The target was threonylcarbamoyl-AMP synthase.

Target sequence: MSELNIATAVAVLIRGGVIAYPTEGVWGIGCIPFDGEAVHRLLAIKRRPVEKGLILVGADAAQFDAVVDWTALAPEARDRVLASWPGPHTWVVPASPAAPSWVTGGRGSIAVRASAHPLVAALCAQLGGPLVSTSANLTGQPPARDRAGLSPALIALLDGVCEGETGGRNVPTSIRDAHTGELLRE

Starting binder: QRSMEAFIRRLENYIQNIKRMMKDPNLSPSERKILKRQHKRMKKLLKKMIRAMRRARLRRRRRRRR

Co-folded model of the target and the binder:
């Protein structure tokens, strides 16, 4: 399977593909979030129930305007979220009515991160929108910290592997509730 | 509402990208089939979102009159 650059990764994503790409600490897999067939295929690869919801990554906060109801956050809470980005900070924010149920998991909230990782940011910028993000591993296997950590069995299920390296830090991204600031995942 | 308008704009941009890719004369038959199906699916979603936005606007007008 050939390695994808940013342009070829975007073409695969637009075709409804599921790809591996590097993030801040681990490799992720993703697809276009409003492409329900792609998202369900990604969930099947992960053996993840749709009800758990999914994280979206983007180049900037504006990429989430279709799926986030920013008006449902107090101004101070919204400012706190925006001030943390770009960065390794995922926030659970109010979902807009337009947010697809296969991303929200049927909840009124959605997890989003505007990533500082240059490959993630470039990919989302060229795509013109956010990407689904979840760790690039099969159930029961550890997340891939480098390209060698991507299992051949996982790669066989994907439509491509993006070139590049993780941010090199073994620090998981935080997940916080935007209303309260409460840490939801260590 | 503004989030539905943003969603519609993103779908329109995505559909334009699919259409641009479908113009490549070097596409394989399987790639062309995938893009054609993708185009149909995204147009259906766009129509659904437009319909939903119209219904939301009508409900707001009815509440304001009452």
């Amino acid at each position: 399977m050939s390695e994808l650059n940013i342009a070829t990764a975007v073409a695969v994503l637009i075709r409804g593909g599921v790809i591996a790409y590097p993030t801040e600490g681990v490799w992720g897999i993703g697809c276009i979030p409003f492409d329900g067939e792609a998202v369900h295929r990604l969930l099947a690869i992960k053996r993840r129930p749709v009800e758990k919801g999914l994280i979206l990554v983007g180049a900037d906060a504006a990429q989430f305007d279709a799926v986030v109801d920013w008006t449902a956050l107090a101004p101070e809470a919204r400012d706190r979220v925006l001030a943390s980005w770009p960065g390794p900070h995922t926030w659970v924010v109010p979902a807009s009515p337009a947010a697809p149920s296969w991303v929200t998991g049927g909840r009124g909230s959605i997890a989003v991160r505007a990533s500082a990782h240059p490959l993630v940011a470039a990919l989302c910028a060229q795509l013109g929108g956010p990407l689904v993000s979840t760790s690039a591993n099969l159930t029961g296997q550890p997340p891939a910290r480098d390209r060698a950590g991507l299992s051949p069995a996982l790669i066989a299920l994907l439509d491509g592997v993006c070139e590049g390296e993780t941010g090199g830090r073994n620090v998981p991204t935080s997940i916080r509730d935007a209303h309260t600031g409460e840490l939801l995942r260590e | 509402q503004r989030s539905m308008e943003a969603f519609i704009r993103r779908l329109e941009n995505y559909i334009q990208n699919i259409k641009r890719m479908m113009k490549d004369p070097n596409l394989s038959p399987s790639e062309r089939k995938i893009l054609k199906r993708q185009h149909k699916r995204m147009k259906k979603l766009l129509k659904k979102m437009i319909r939903a936005m119209r219904r939301a606007r009508l409900r707001r007008r009815r509440r304001r009159r009452r």

All structures and binding effects here were computed rather than measured, and they may be mistaken.

The first variant had asparagine in place of Arg37, on the binder's second helix, and its predicted affinity was reduced. The arginine had formed a salt bridge with the target's Glu37, whereas the short, neutral asparagine found no lasting partner. The binder's Leu11 and Met42 also lost touch with the target's Phe34, so the cost may have extended beyond the charge pair.

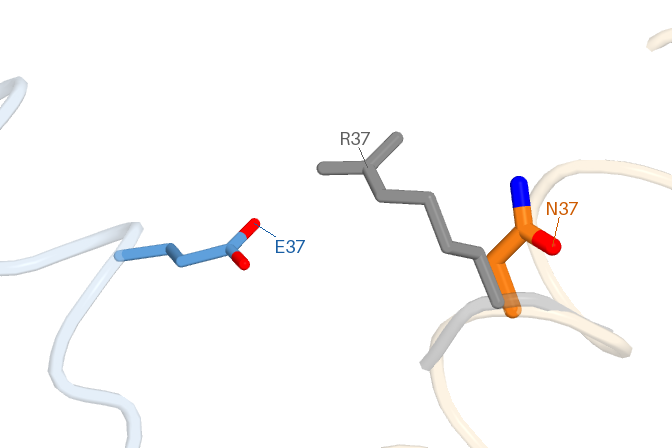
Asparagine in place of Arg37 near the target's Glu37, with the old side chain gray, the new one orange and target residues blue. Each close-up shows one of several predicted models, with close polar atoms joined by dashes; some don't hold up in repeat predictions, and the text doesn't count them.

The variant with aspartate in place of Glu31, on the same helix, looked like a better binder than the parent in the prediction. Glutamate had only grazed the target's Arg15. Aspartate, with the same charge and one carbon fewer, settled against it and formed a salt bridge. This variant became the parent.

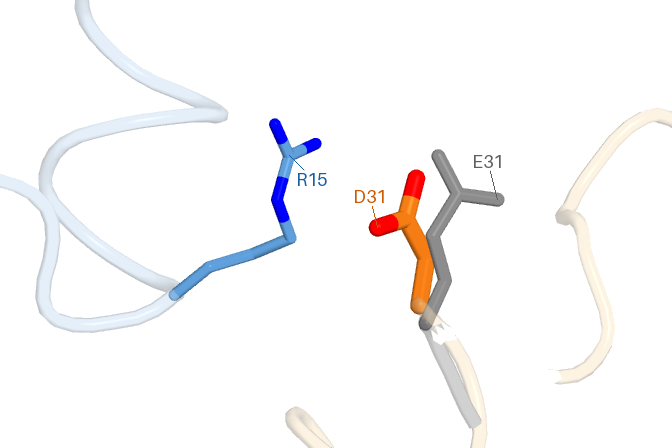
Aspartate in place of Glu31, beside the target's Arg15.

Next came methionine in place of Arg10, on the first helix, and modelled binding rose. Arginine had rested against the target's Phe34 and Gln63 and hydrogen-bonded to the backbone of Ala62 and Gly128. Methionine kept only Phe34. Elsewhere, the binder's Asn13 gained a hydrogen bond to the backbone of the target's Leu127, and its Phe7 left the target's Pro100. Perhaps a nonpolar chain suited the aromatic neighbor better than a charge that is costly to shield from water. Met10 was carried forward.

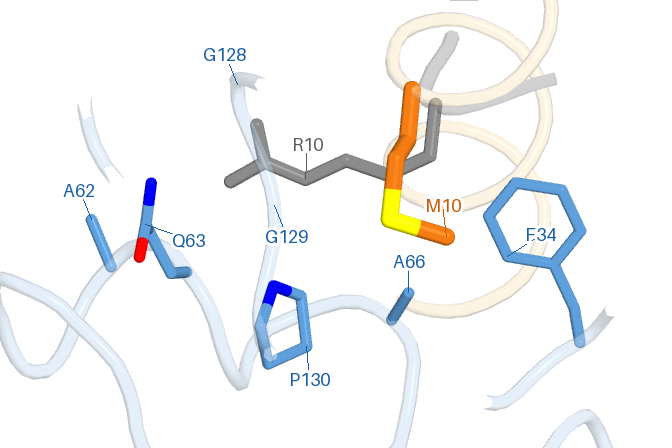
Methionine in place of Arg10, with target residues including Phe34, Ala62, Gln63 and Gly128.

With arginine in place of Ser3, near the start of the first helix, computed affinity declined sharply. Serine had sat against the target's Ala66. Arginine gave that up for a salt bridge with the target's Asp69, while the binder's Asn13 lost its hydrogen bond and its Met21 picked up the target's Arg15. An exposed charge pair apparently could not make up for losing a small residue's close fit. The parent stayed.

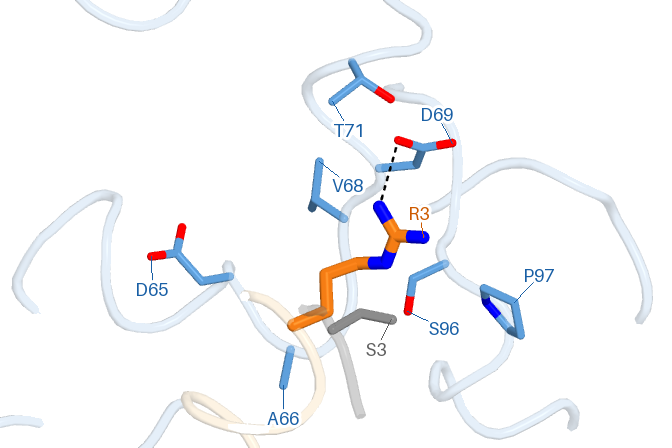
Arginine in place of Ser3, with target residues including Ala66 and Asp69.

With leucine in place of Met21, late in the first helix, the binder was expected to hold the target about as tightly as the parent. Both hydrophobic side chains lay against the target's Ala11 and Ile14, so the swap seemed conservative. The hydrogen bond to the target's Leu127 passed from the binder's Asn13 to its Asn17, and its Met10 reached the target's Gly129. Met21 was retained.

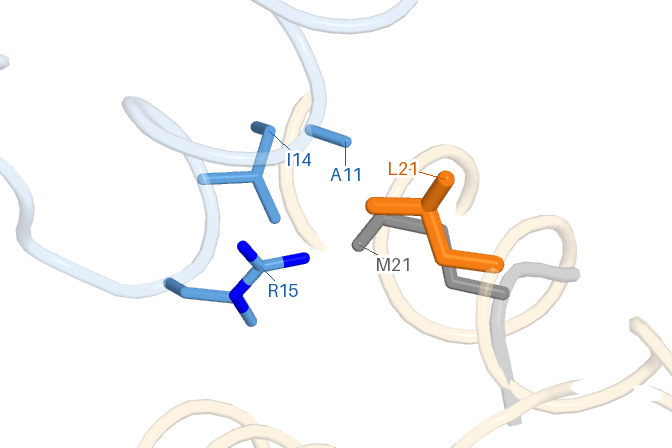
Leucine in place of Met21, with the target's Ala11, Ile14 and Arg15.

The binder bearing tyrosine in place of Met42, on the second helix, performed like the parent in the prediction. Methionine had leaned on the target's Phe34, while tyrosine merely brushed its Ile32 and Asp35. The binder's Met21 gained the target's Arg15, but its Asn13 lost the hydrogen bond and its Arg37 the salt bridge. The contacts did not explain why these losses cost so little. The substitution was dropped.

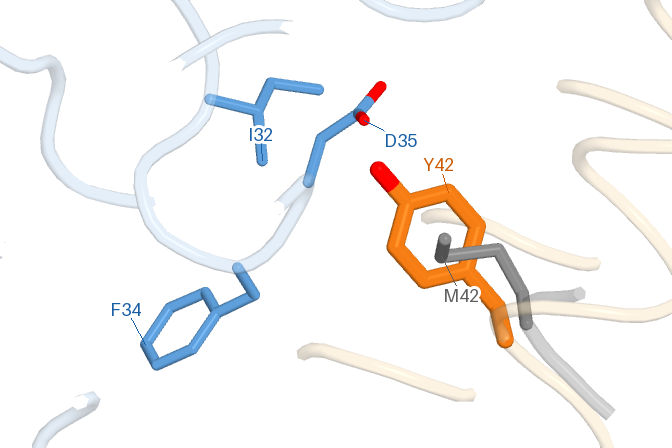
Tyrosine in place of Met42, with the target's Ile32, Phe34 and Asp35.

Predicted affinity with isoleucine in place of Gln38, also on the second helix, was greatly reduced. Glutamine had hydrogen-bonded to the target's Ile14 backbone and to Asp35 while lying against Arg15. Isoleucine's side chain cannot form such bonds, which plausibly accounted for the loss. The variant could not be placed reliably on the target, so its contacts were unknown, and Gln38 stayed.

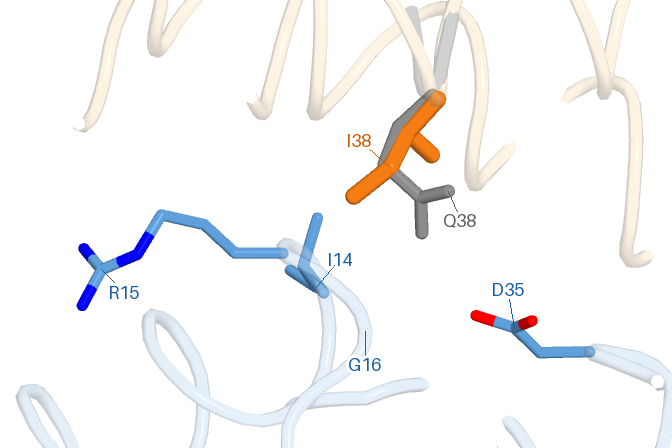
Isoleucine in place of Gln38, laid onto the parent's pose, with the target's Ile14, Arg15, Gly16 and Asp35.

The variant with threonine in place of Asp31 looked neither better nor worse than the parent in predicted binding. Aspartate's close contact and salt bridge with the target's Arg15 gave way to a faint touch. The earlier gain at this position may therefore have owed more to a shorter side chain than to the charge pair. Asp31 remained.

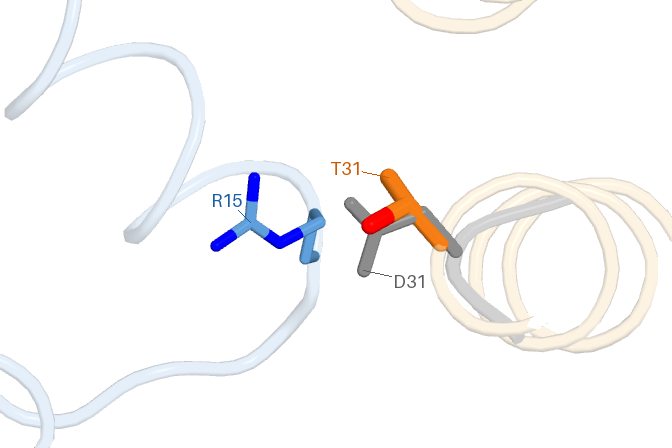
Threonine in place of Asp31, beside the target's Arg15.

Then came valine in place of Ala6, on the first helix, and modelled binding held steady. Both residues rested on the target's Asp65 and Ala66. The extra bulk seemed to fit without finding a new partner, and alanine was kept.

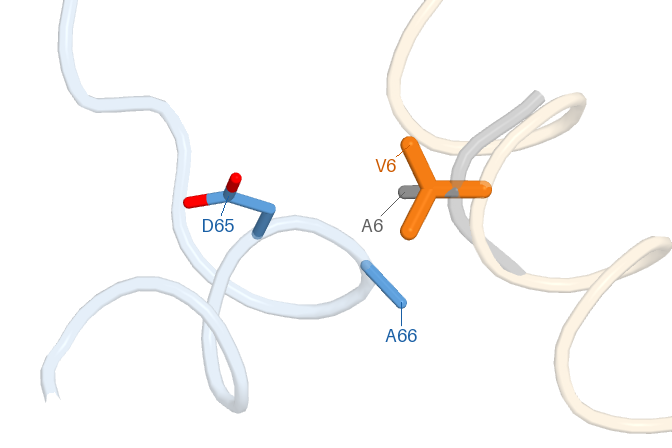
Valine in place of Ala6, with the target's Asp65 and Ala66.

For the variant with isoleucine in place of Asn17, midway along the first helix, computed affinity improved. Old and new side chains both touched the target's Ile14, so the gain probably came from the character of that contact, with hydrocarbon now meeting hydrocarbon where a polar amide had been. This variant became the parent.

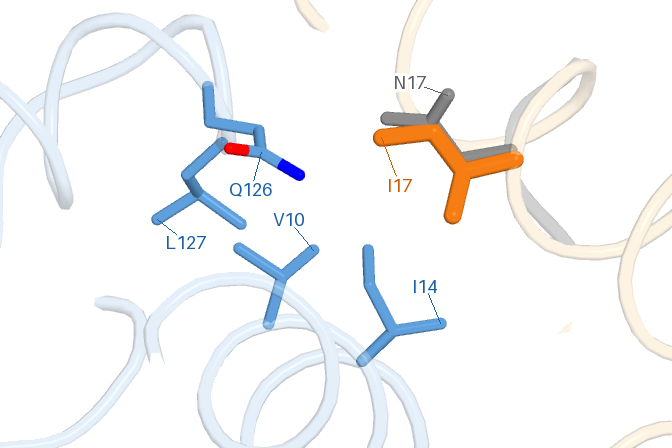
Isoleucine in place of Asn17, with the target's Val10, Ile14, Gln126 and Leu127.

With asparagine in place of Gln38, the binder was expected to hold the target less tightly. The shorter amide kept the hydrogen bond to the target's Ile14 backbone but lost Asp35 and Arg15, although the binder's Ile17 gained the target's Leu127. Together with the isoleucine result, this suggested that the position needed both glutamine's polar tip and its reach. The parent stood.

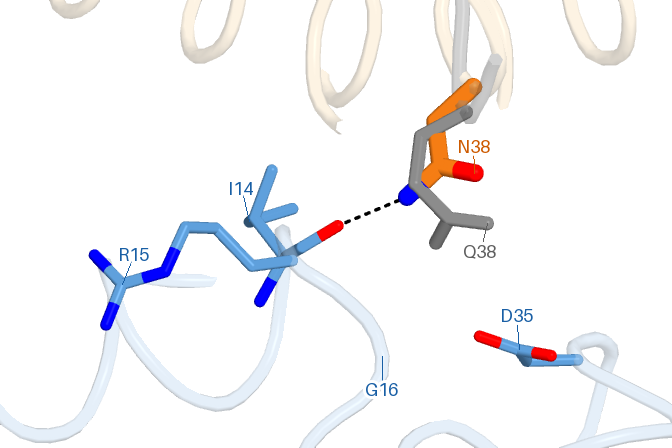
Asparagine in place of Gln38, with the target's Ile14, Arg15, Gly16 and Asp35.

The binder bearing leucine in place of Met21, now alongside Ile17, was predicted to perform like the parent. Leucine again covered the target's Ala11 and Ile14 as methionine had, and the binder's Ile17 added a contact with the target's Leu127. Either hydrophobic residue seemed to serve, and methionine stayed.

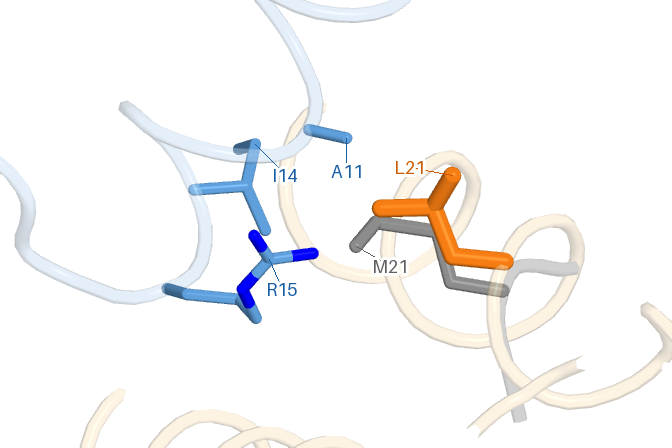
Leucine in place of Met21, shown with the target's Ala11, Ile14 and Arg15.

Predicted affinity with lysine in place of Arg37 was essentially unchanged. Lysine preserved the salt bridge with the target's Glu37, which asparagine had not, suggesting that either long, positive side chain would do. Arginine was retained.

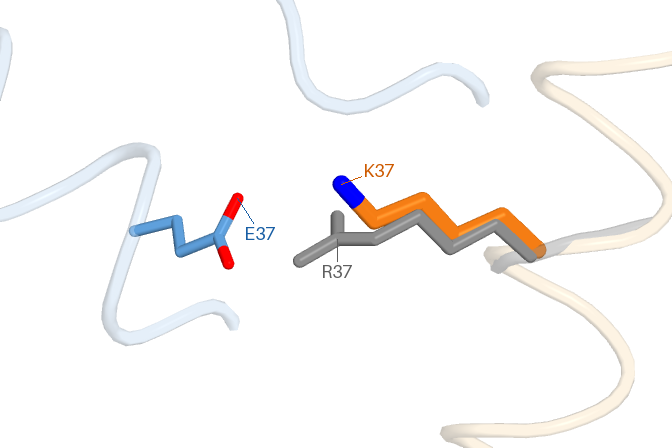
Lysine in place of Arg37, beside the target's Glu37.

The variant with arginine in place of Ser3, made on the newer parent, looked like a worse binder in the prediction. It again traded the target's Ala66 for a salt bridge with Asp69. The binder's Met10 and Met21 gained the target's Gly129 and Arg15, respectively, and its Asn13 bonded to the backbone of the target's Gln126. These additions apparently did not offset a poor fit for the large residue, and serine stayed.

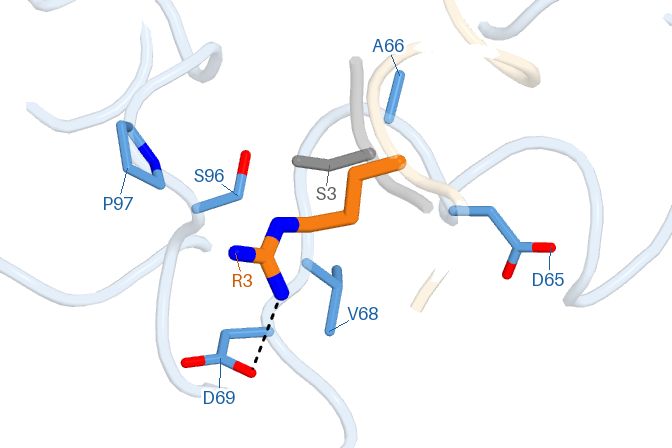
Arginine in place of Ser3, with target residues including Asp65, Ala66 and Asp69.

Next was histidine in place of Arg2, at the tip of the first helix, and modelled binding held level. Arginine had no persistent partner, while histidine touched and hydrogen-bonded to the target's Asp65. At a helix end, such a bond may be worth little more than the bonds to water it replaces. The substitution was not kept.

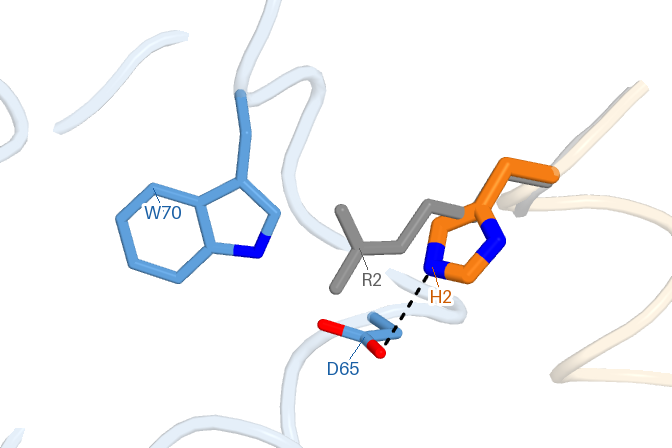
Histidine in place of Arg2, with the target's Asp65 and Trp70.

For the variant with arginine in place of Gln16, on the first helix, computed affinity held steady. Neither side chain engaged the target consistently, so the position probably faced solvent. The binder's Met10 picked up the target's Gly129 to no evident benefit, and the parent stayed.

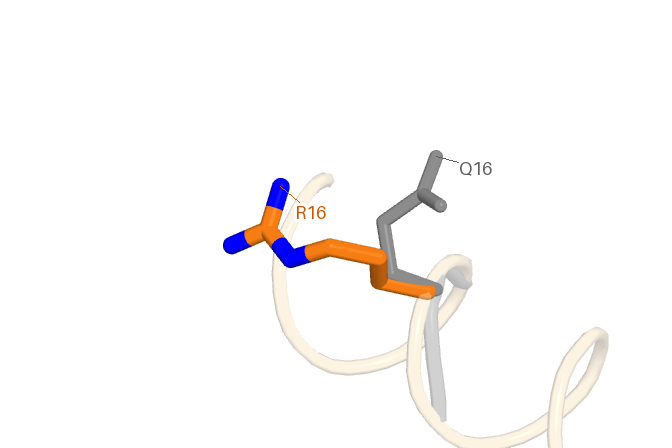
Arginine in place of Gln16, with no target residue near enough to be drawn.

The best design thus carried Met10, Ile17 and Asp31. It was predicted to bind far better than the starting binder, with a confidently modelled interface.

Final binder: QRSMEAFIRMLENYIQIIKRMMKDPNLSPSDRKILKRQHKRMKKLLKKMIRAMRRARLRRRRRRRR

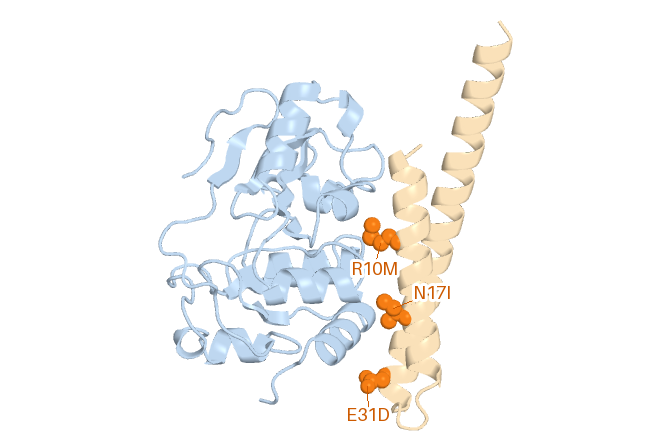
The final complex, with the target pale blue, the binder pale orange and the side chains that differ from the start as orange spheres.

For this target, the predictions favored a nonpolar face on the binder's first helix. Phe7 and Met10 met the target's Phe34, while Tyr14, Ile17, Ile18 and methionine or leucine at position 21 gathered around its Ile14. Near the target's Ala66, small residues suited the binder: serine at position 3, and alanine or valine at 6.

On the second helix, the predictions favored glutamine at position 38, reaching both the target's Ile14 backbone and its Asp35, a neighbor the binder's Arg41 also engaged. They preferred arginine or lysine at 37, opposite the target's Glu37, and a short side chain, aspartate or threonine, at 31, beside its Arg15. They argued against shortening Gln38 or making it nonpolar, against a short neutral residue at 37, and against arginine at 3, even though it brought a new salt bridge.